# Tuning an antibody against the inhibitor of vertebrate lysozyme

The target is the inhibitor of vertebrate lysozyme, a protein that protects Escherichia coli from host lysozyme. Its site for this antibody Fv centers on a loop between two helical segments, with further loops alongside. Every structure and binding outcome here comes from computation, with no experimental measurement behind it.

Target sequence: QDDLTISSLAKGETTKAAFNQMVQGHKLPAWVMKGGTYTPAQTVTLGDETYQVMSACKPHDCGSQRIAVMWSEKSNQMTGLFSTIDEKTSQEKLTWLNVNDALSIDGKTVLFAALTGSLENHPDGFNFK

Starting antibody: VH: QVQLQQSGPRLVRPSQTLSLTCAISGDSISSQYAVWSWIRQSPSRGLEWLGRTYVGVDRQNDYAVSVKSRITVNPDTSRNQFTLQLNSVTPEDTALYYCARSGDDGPIIDEYFAYWGQGTLVTVSS VL: QSALTQPASVSGSPGQSITISCTGTSSDVVSLDYVSWYQQHPDKAPKVLLYEVSKRPSGVSSRFSGSKSGNTASLTISGLQAEDQADYHCSSEATKDGVVFGGGTKLTVL

Antibody residues carry H: or L: for the heavy or light chain and are numbered sequentially along each, while target residues have no prefix. Each mutant is compared with the template, the best design so far.

## The heavy chain around the Gly25–Met33 stretch

H:Tyr54→Phe, in CDR-H2, is predicted to bind better. Tyrosine hydrogen-bonds to the Gly25 backbone and rests against Lys27. Phenylalanine gives up that bond but lies across Gly25, His26 and Lys27, suggesting that the ring settles more fully without its hydroxyl. L:Thr95 also gains contacts with Lys58 and Asp61. This mutant becomes the template.

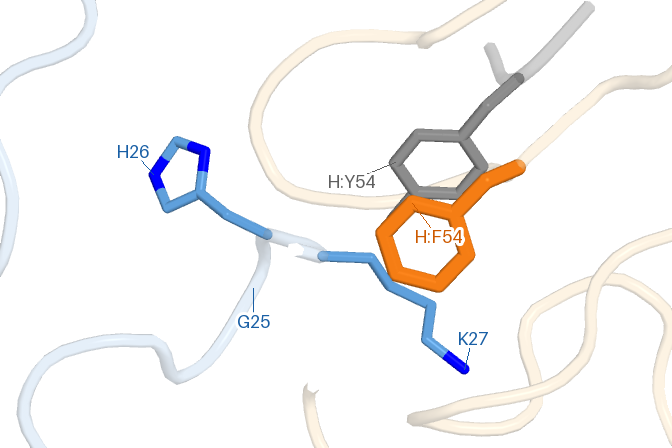
H:Tyr54→Phe beside Gly25, His26 and Lys27, with the old side chain gray, the new one orange and target residues blue. These views use one predicted model apiece and draw its polar contacts as dashes; the description keeps to bonds found in a majority of the models.

With H:Val57→Gln, also in CDR-H2, predicted affinity is probably lower. Glutamine keeps valine's backbone bond to Gly25 and its packing on Gly25 and His26, and adds a hydrogen bond to His26. That bond may not repay the cost of stripping water from a flexible polar group. Valine stays.

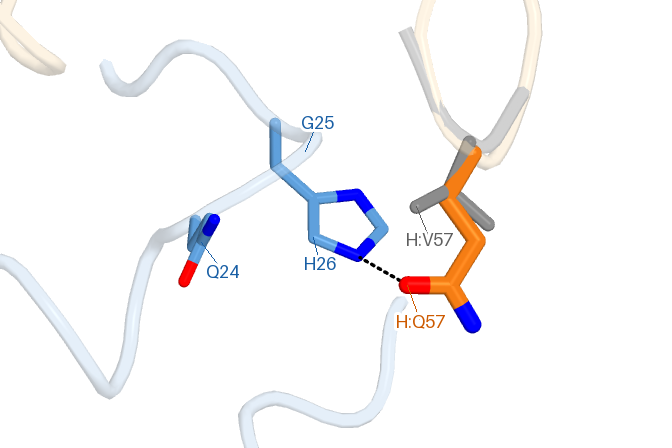
H:Val57→Gln near Gln24, Gly25 and His26.

H:Ile108→Val, in CDR-H3, makes the modelled interaction stronger. Valine retains the contacts with Lys27, Leu28, Ala30 and Met33 and, although one carbon smaller, also meets Pro29. The shorter branch seems to nest more closely in this hydrophobic patch. The mutation joins the template.

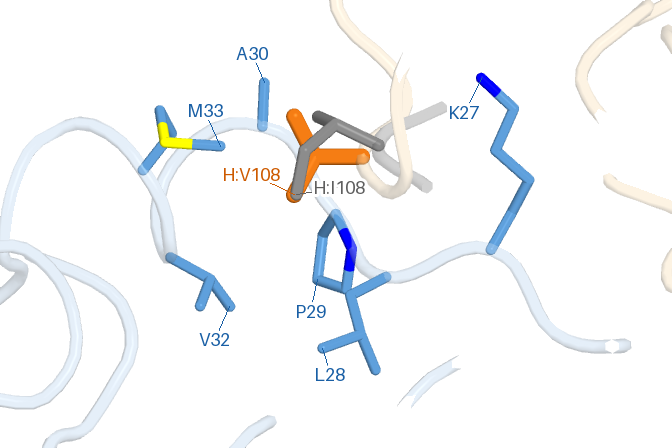
H:Ile108→Val with Leu28, Pro29, Ala30 and Met33.

Combining H:Val57→Gly with H:Val108→Ile gives a mutant predicted to bind worse. Glycine only grazes Gly25, isoleucine contacts just Ala30 and Met33, and the antibody shifts on the target. Restoring isoleucine undoes an earlier gain, but glycine may share the blame. Neither is kept.

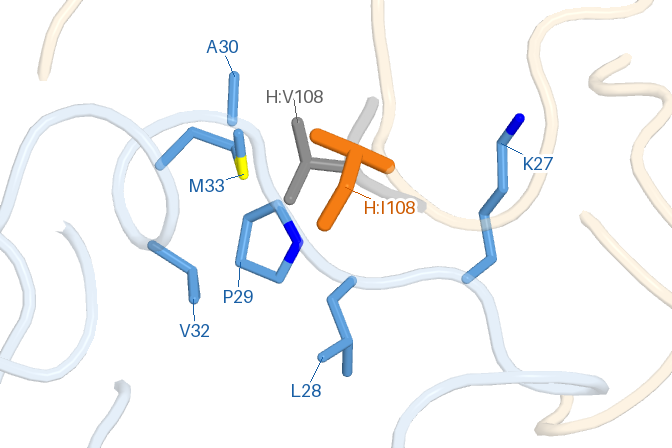
H:Val108→Ile with Leu28, Pro29, Ala30 and Met33.

## Polar side chains near Lys27

H:Asp104→Ser, in CDR-H3, leaves predicted affinity about the same. A salt bridge to Lys27 becomes a hydrogen bond, so the negative charge appears dispensable. The template keeps aspartate.

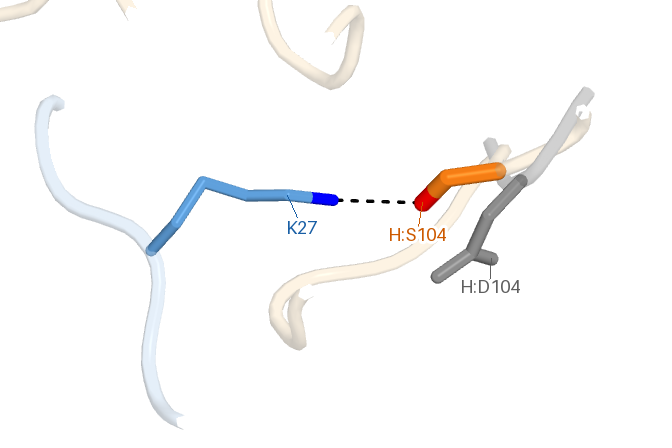
H:Asp104→Ser beside Lys27.

The CDR-H2 mutant H:Gln60→Glu is less likely to bind, by the model, and is dropped. Glutamine hydrogen-bonds to the Lys27 backbone, whereas glutamate scarcely reaches the loop. An amide can donate a hydrogen bond to a backbone carbonyl and a carboxylate cannot, so the change may leave a charge poorly partnered.

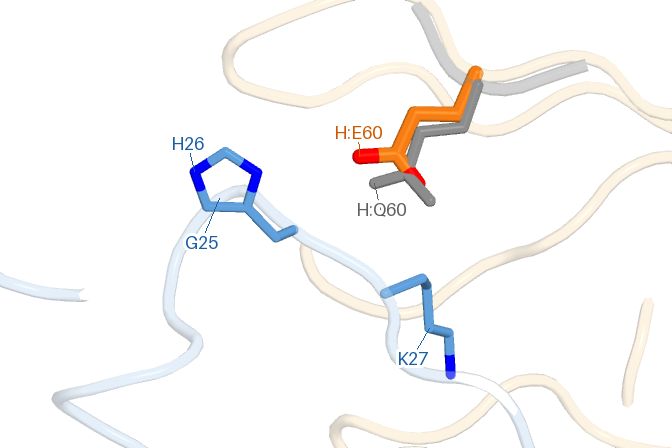
H:Gln60→Glu near Gly25, His26 and Lys27.

## CDR-L1 and the heavy-chain loops

For L:Asp28→Leu, in CDR-L1, the modelled interaction holds steady. Both side chains lean on His60, which seems to accept either a charged or a hydrophobic neighbor. The template is unchanged.

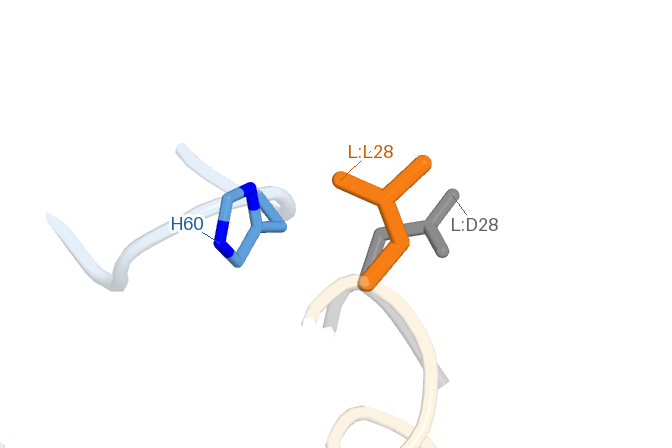
L:Asp28→Leu beside His60.

H:Asp104→Ser together with L:Tyr34→Met, in CDR-L1, is predicted to bind about as well as the template. Serine gives up the Lys27 salt bridge, and methionine keeps tyrosine's contact with Lys34 but loses Ala30. The salt bridge from L:Glu52 to Lys34 also disappears, with no evident net cost. The pair is not adopted.

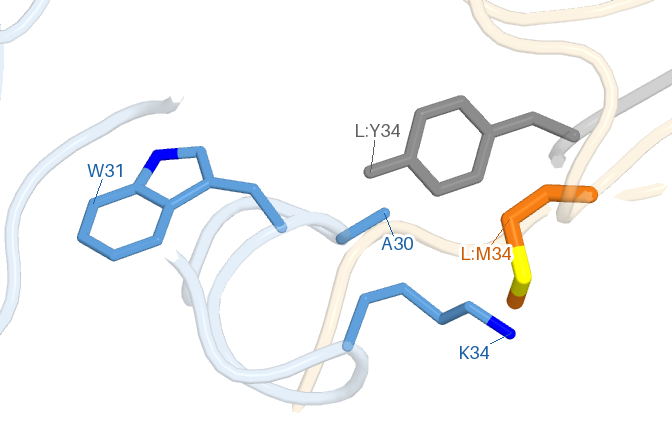
L:Tyr34→Met with Ala30, Trp31 and Lys34.

Pairing H:Ser102→Asn with H:Asp104→Ser, both in CDR-H3, has little effect on predicted affinity. H:Ser102 has no lasting contact and asparagine merely brushes Lys27, while H:Ser104 lets go of that lysine altogether. The salt bridge again looks optional, and the template stands.

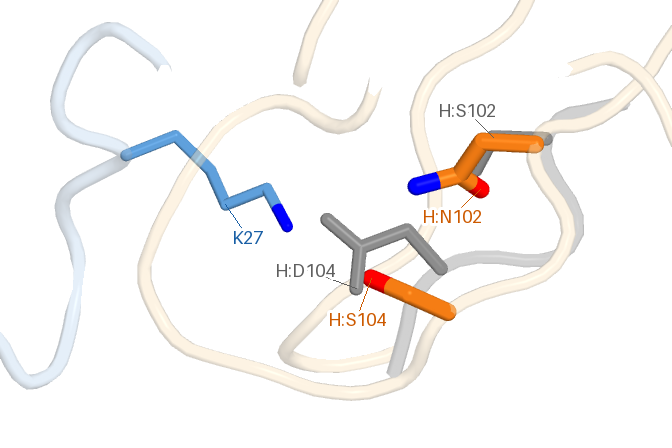
H:Ser102→Asn and H:Asp104→Ser near Lys27.

With L:Tyr34→Phe, the modelled interaction gets weaker. The ring still sits against Ala30 and Lys34, while L:Glu52 loses its salt bridge and L:Thr95 its packing on His60 and Asp61. The methionine-containing mutant tolerates those same losses, so the contacts do not explain the drop. Tyrosine stays.

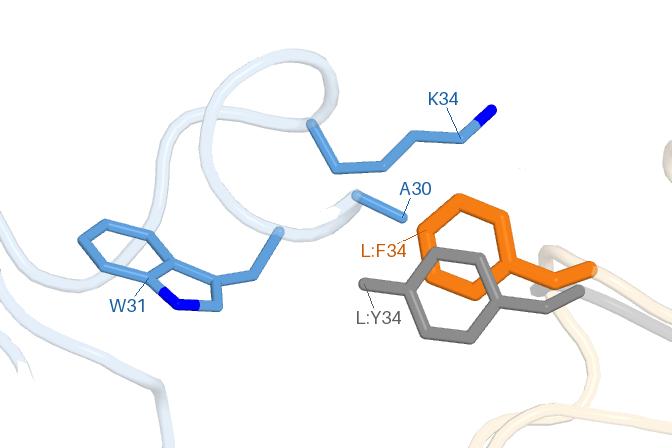
L:Tyr34→Phe with Ala30, Trp31 and Lys34.

H:Gln60→Leu plus H:Pro107→Glu, in CDR-H3, is predicted to bind far worse and is discarded. In the template, glutamine bonds to the Lys27 backbone, and proline nestles among Phe19, Asn20, Val23 and Met33 while its backbone pairs with Leu28. The mutant cannot be placed reliably, so its contacts are unknown. A charge in that largely hydrophobic patch is a plausible cause, though neither mutation is tested alone.

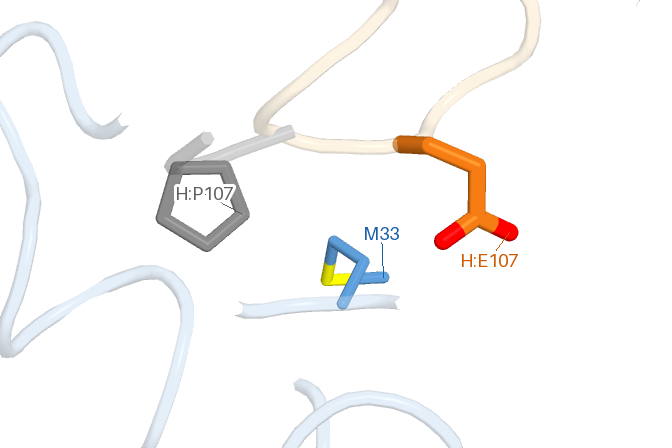
H:Pro107→Glu near Met33, with the old antibody laid onto the new pose.

When H:Tyr33→Lys, in CDR-H1, accompanies H:Asp104→Ser, predicted affinity is higher. Lysine keeps tyrosine's backbone hydrogen bond to Lys27, and serine trades the salt bridge for a glancing touch, so the contacts offer no clear explanation. Since serine alone is neutral, the gain likely comes from the lysine or from the combination. Both enter the template.

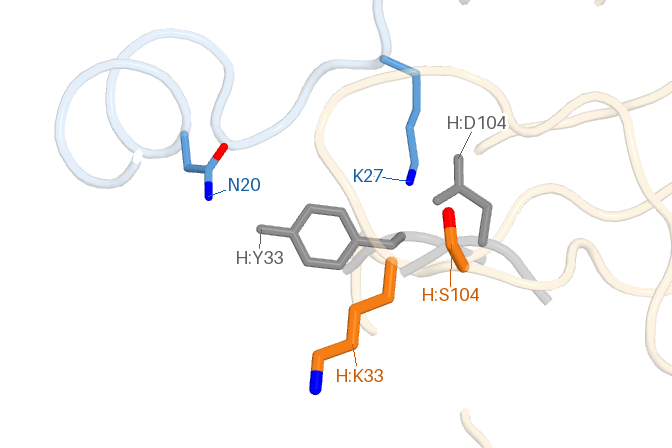
H:Tyr33→Lys and H:Asp104→Ser with Asn20 and Lys27.

## The central loop and its flanks

H:Gln60→Ile is about as likely to bind as the template, by the model. Packing against Lys27 replaces the hydrogen bond to its backbone, and salt bridges appear from H:Asp58 to Lys93 and from H:Lys68 to Glu87. These gains may offset the lost bond. Glutamine is retained.

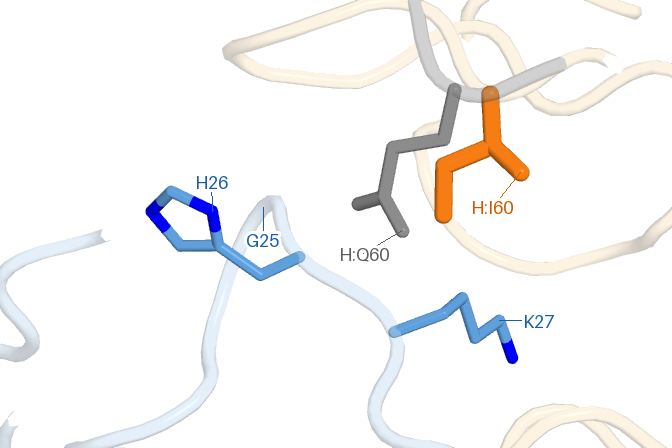
H:Gln60→Ile near Gly25, His26 and Lys27.

On this template, L:Tyr34→Phe leaves predicted affinity essentially level. Here tyrosine also hydrogen-bonds to the Trp31 backbone, and phenylalanine loses that bond while still meeting Ala30 and Lys34. The mutation is not kept, but it shows that one change can fare differently in different backgrounds.

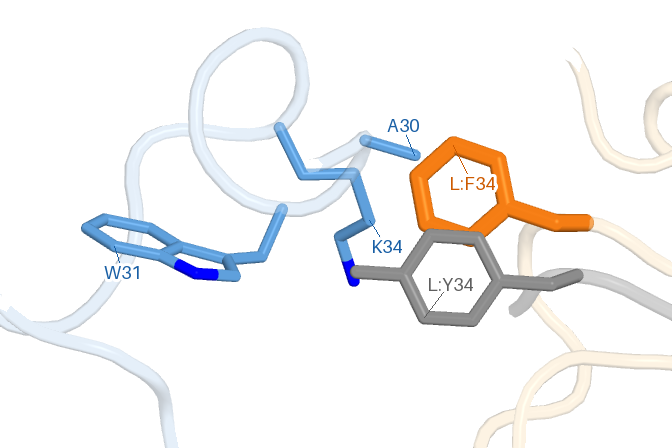
L:Tyr34→Phe beside Ala30, Trp31 and Lys34.

H:Val35→Asp, in CDR-H1, with H:Phe54→Leu makes the modelled interaction far weaker. Valine lies against Lys27, whereas aspartate makes no stable contact. Leucine still reaches Lys27 but misses the ring's other partners, Gly25 and His26. Losing nonpolar cover over the loop probably matters, although the two effects cannot be separated. Both are rejected.

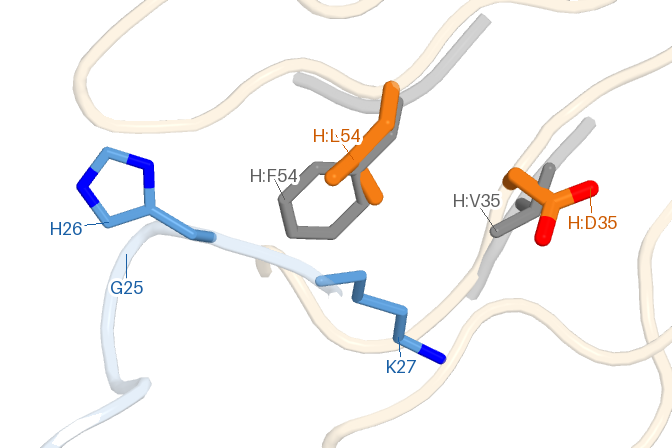
H:Val35→Asp and H:Phe54→Leu with Gly25, His26 and Lys27.

Predicted affinity is lower for L:Lys96→Tyr, in CDR-L3. Lysine forms salt bridges with Asp61 and Glu87, while tyrosine rests on Asp61 and hydrogen-bonds to the His60 backbone. This acidic patch seems to prefer a positive charge, and lysine remains.

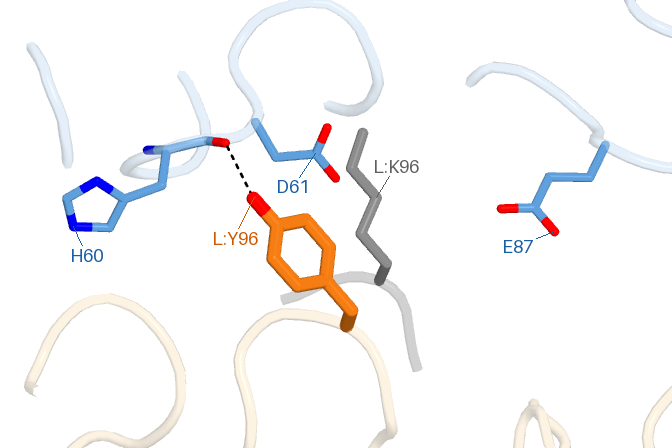
L:Lys96→Tyr with His60, Asp61 and Glu87.

H:Gln60→Trp is far less likely to bind, by the model. Tryptophan keeps the bond to the Lys27 backbone and adds packing on Leu28, Pro29 and Phe82. However, the antibody shifts, H:Phe54 loses Gly25 and His26, and H:Lys33 loses its bond to Lys27. The bulky ring appears to win its contacts at its neighbors' expense, and it is not kept.

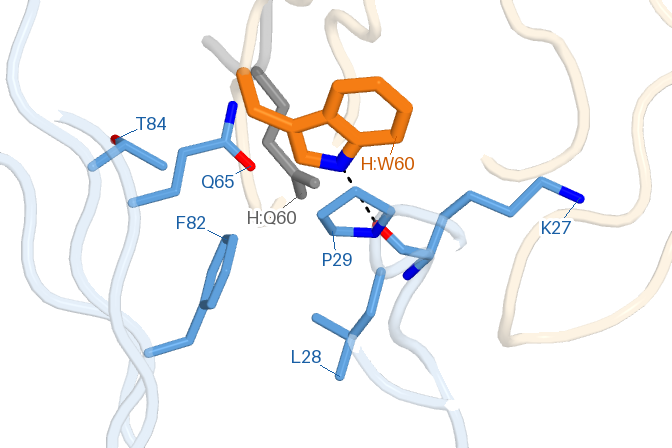
H:Gln60→Trp near Lys27, Leu28, Pro29 and Phe82, with the old antibody laid onto the new pose.

## The whole interface

The best design carries H:Tyr33→Lys, H:Tyr54→Phe, H:Asp104→Ser and H:Ile108→Val, and is predicted to bind far better than the starting antibody.

Final antibody: VH: QVQLQQSGPRLVRPSQTLSLTCAISGDSISSQKAVWSWIRQSPSRGLEWLGRTFVGVDRQNDYAVSVKSRITVNPDTSRNQFTLQLNSVTPEDTALYYCARSGSDGPVIDEYFAYWGQGTLVTVSS VL: QSALTQPASVSGSPGQSITISCTGTSSDVVSLDYVSWYQQHPDKAPKVLLYEVSKRPSGVSSRFSGSKSGNTASLTISGLQAEDQADYHCSSEATKDGVVFGGGTKLTVL

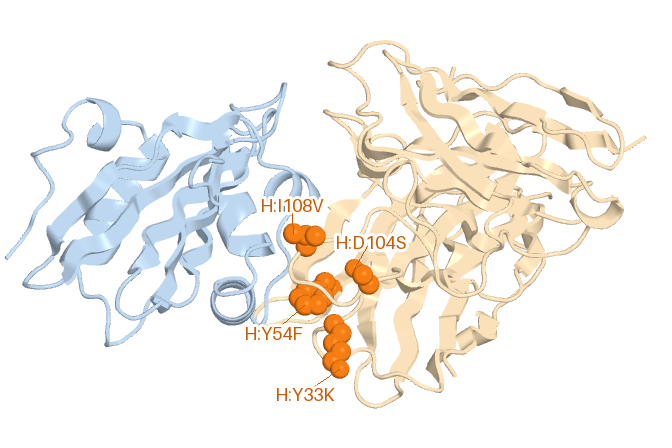
The final complex, with the target pale blue, the antibody pale orange and side chains that differ from the start as orange spheres.

The predictions favor a close, largely nonpolar fit along Gly25–Met33, secured by backbone hydrogen bonds from H:Val57, H:Gly106, H:Pro107 and H:Ile109. The ring of H:Phe54, with H:Val35 and H:Val57, covers Gly25–Lys27, while compact H:Pro107 and H:Val108 suit the hydrophobic surface around Met33. H:Lys33 with H:Ser104 is favored as a pair, and H:Gln60 can give way to isoleucine, another uncharged side chain of moderate size. On the light chain, the model prefers positive L:Lys96 facing Asp61 and Glu87, and neither replacement tried improves on L:Tyr34 beside Ala30 and Lys34.

The predictions argue against great bulk in place of H:Gln60 and against stripping away the packing over the central loop. They also discourage adding acids there simply because Lys27 is positive: every mutant that introduces one is predicted to bind worse, and the best design holds that lysine through packing and hydrogen bonds, without a salt bridge.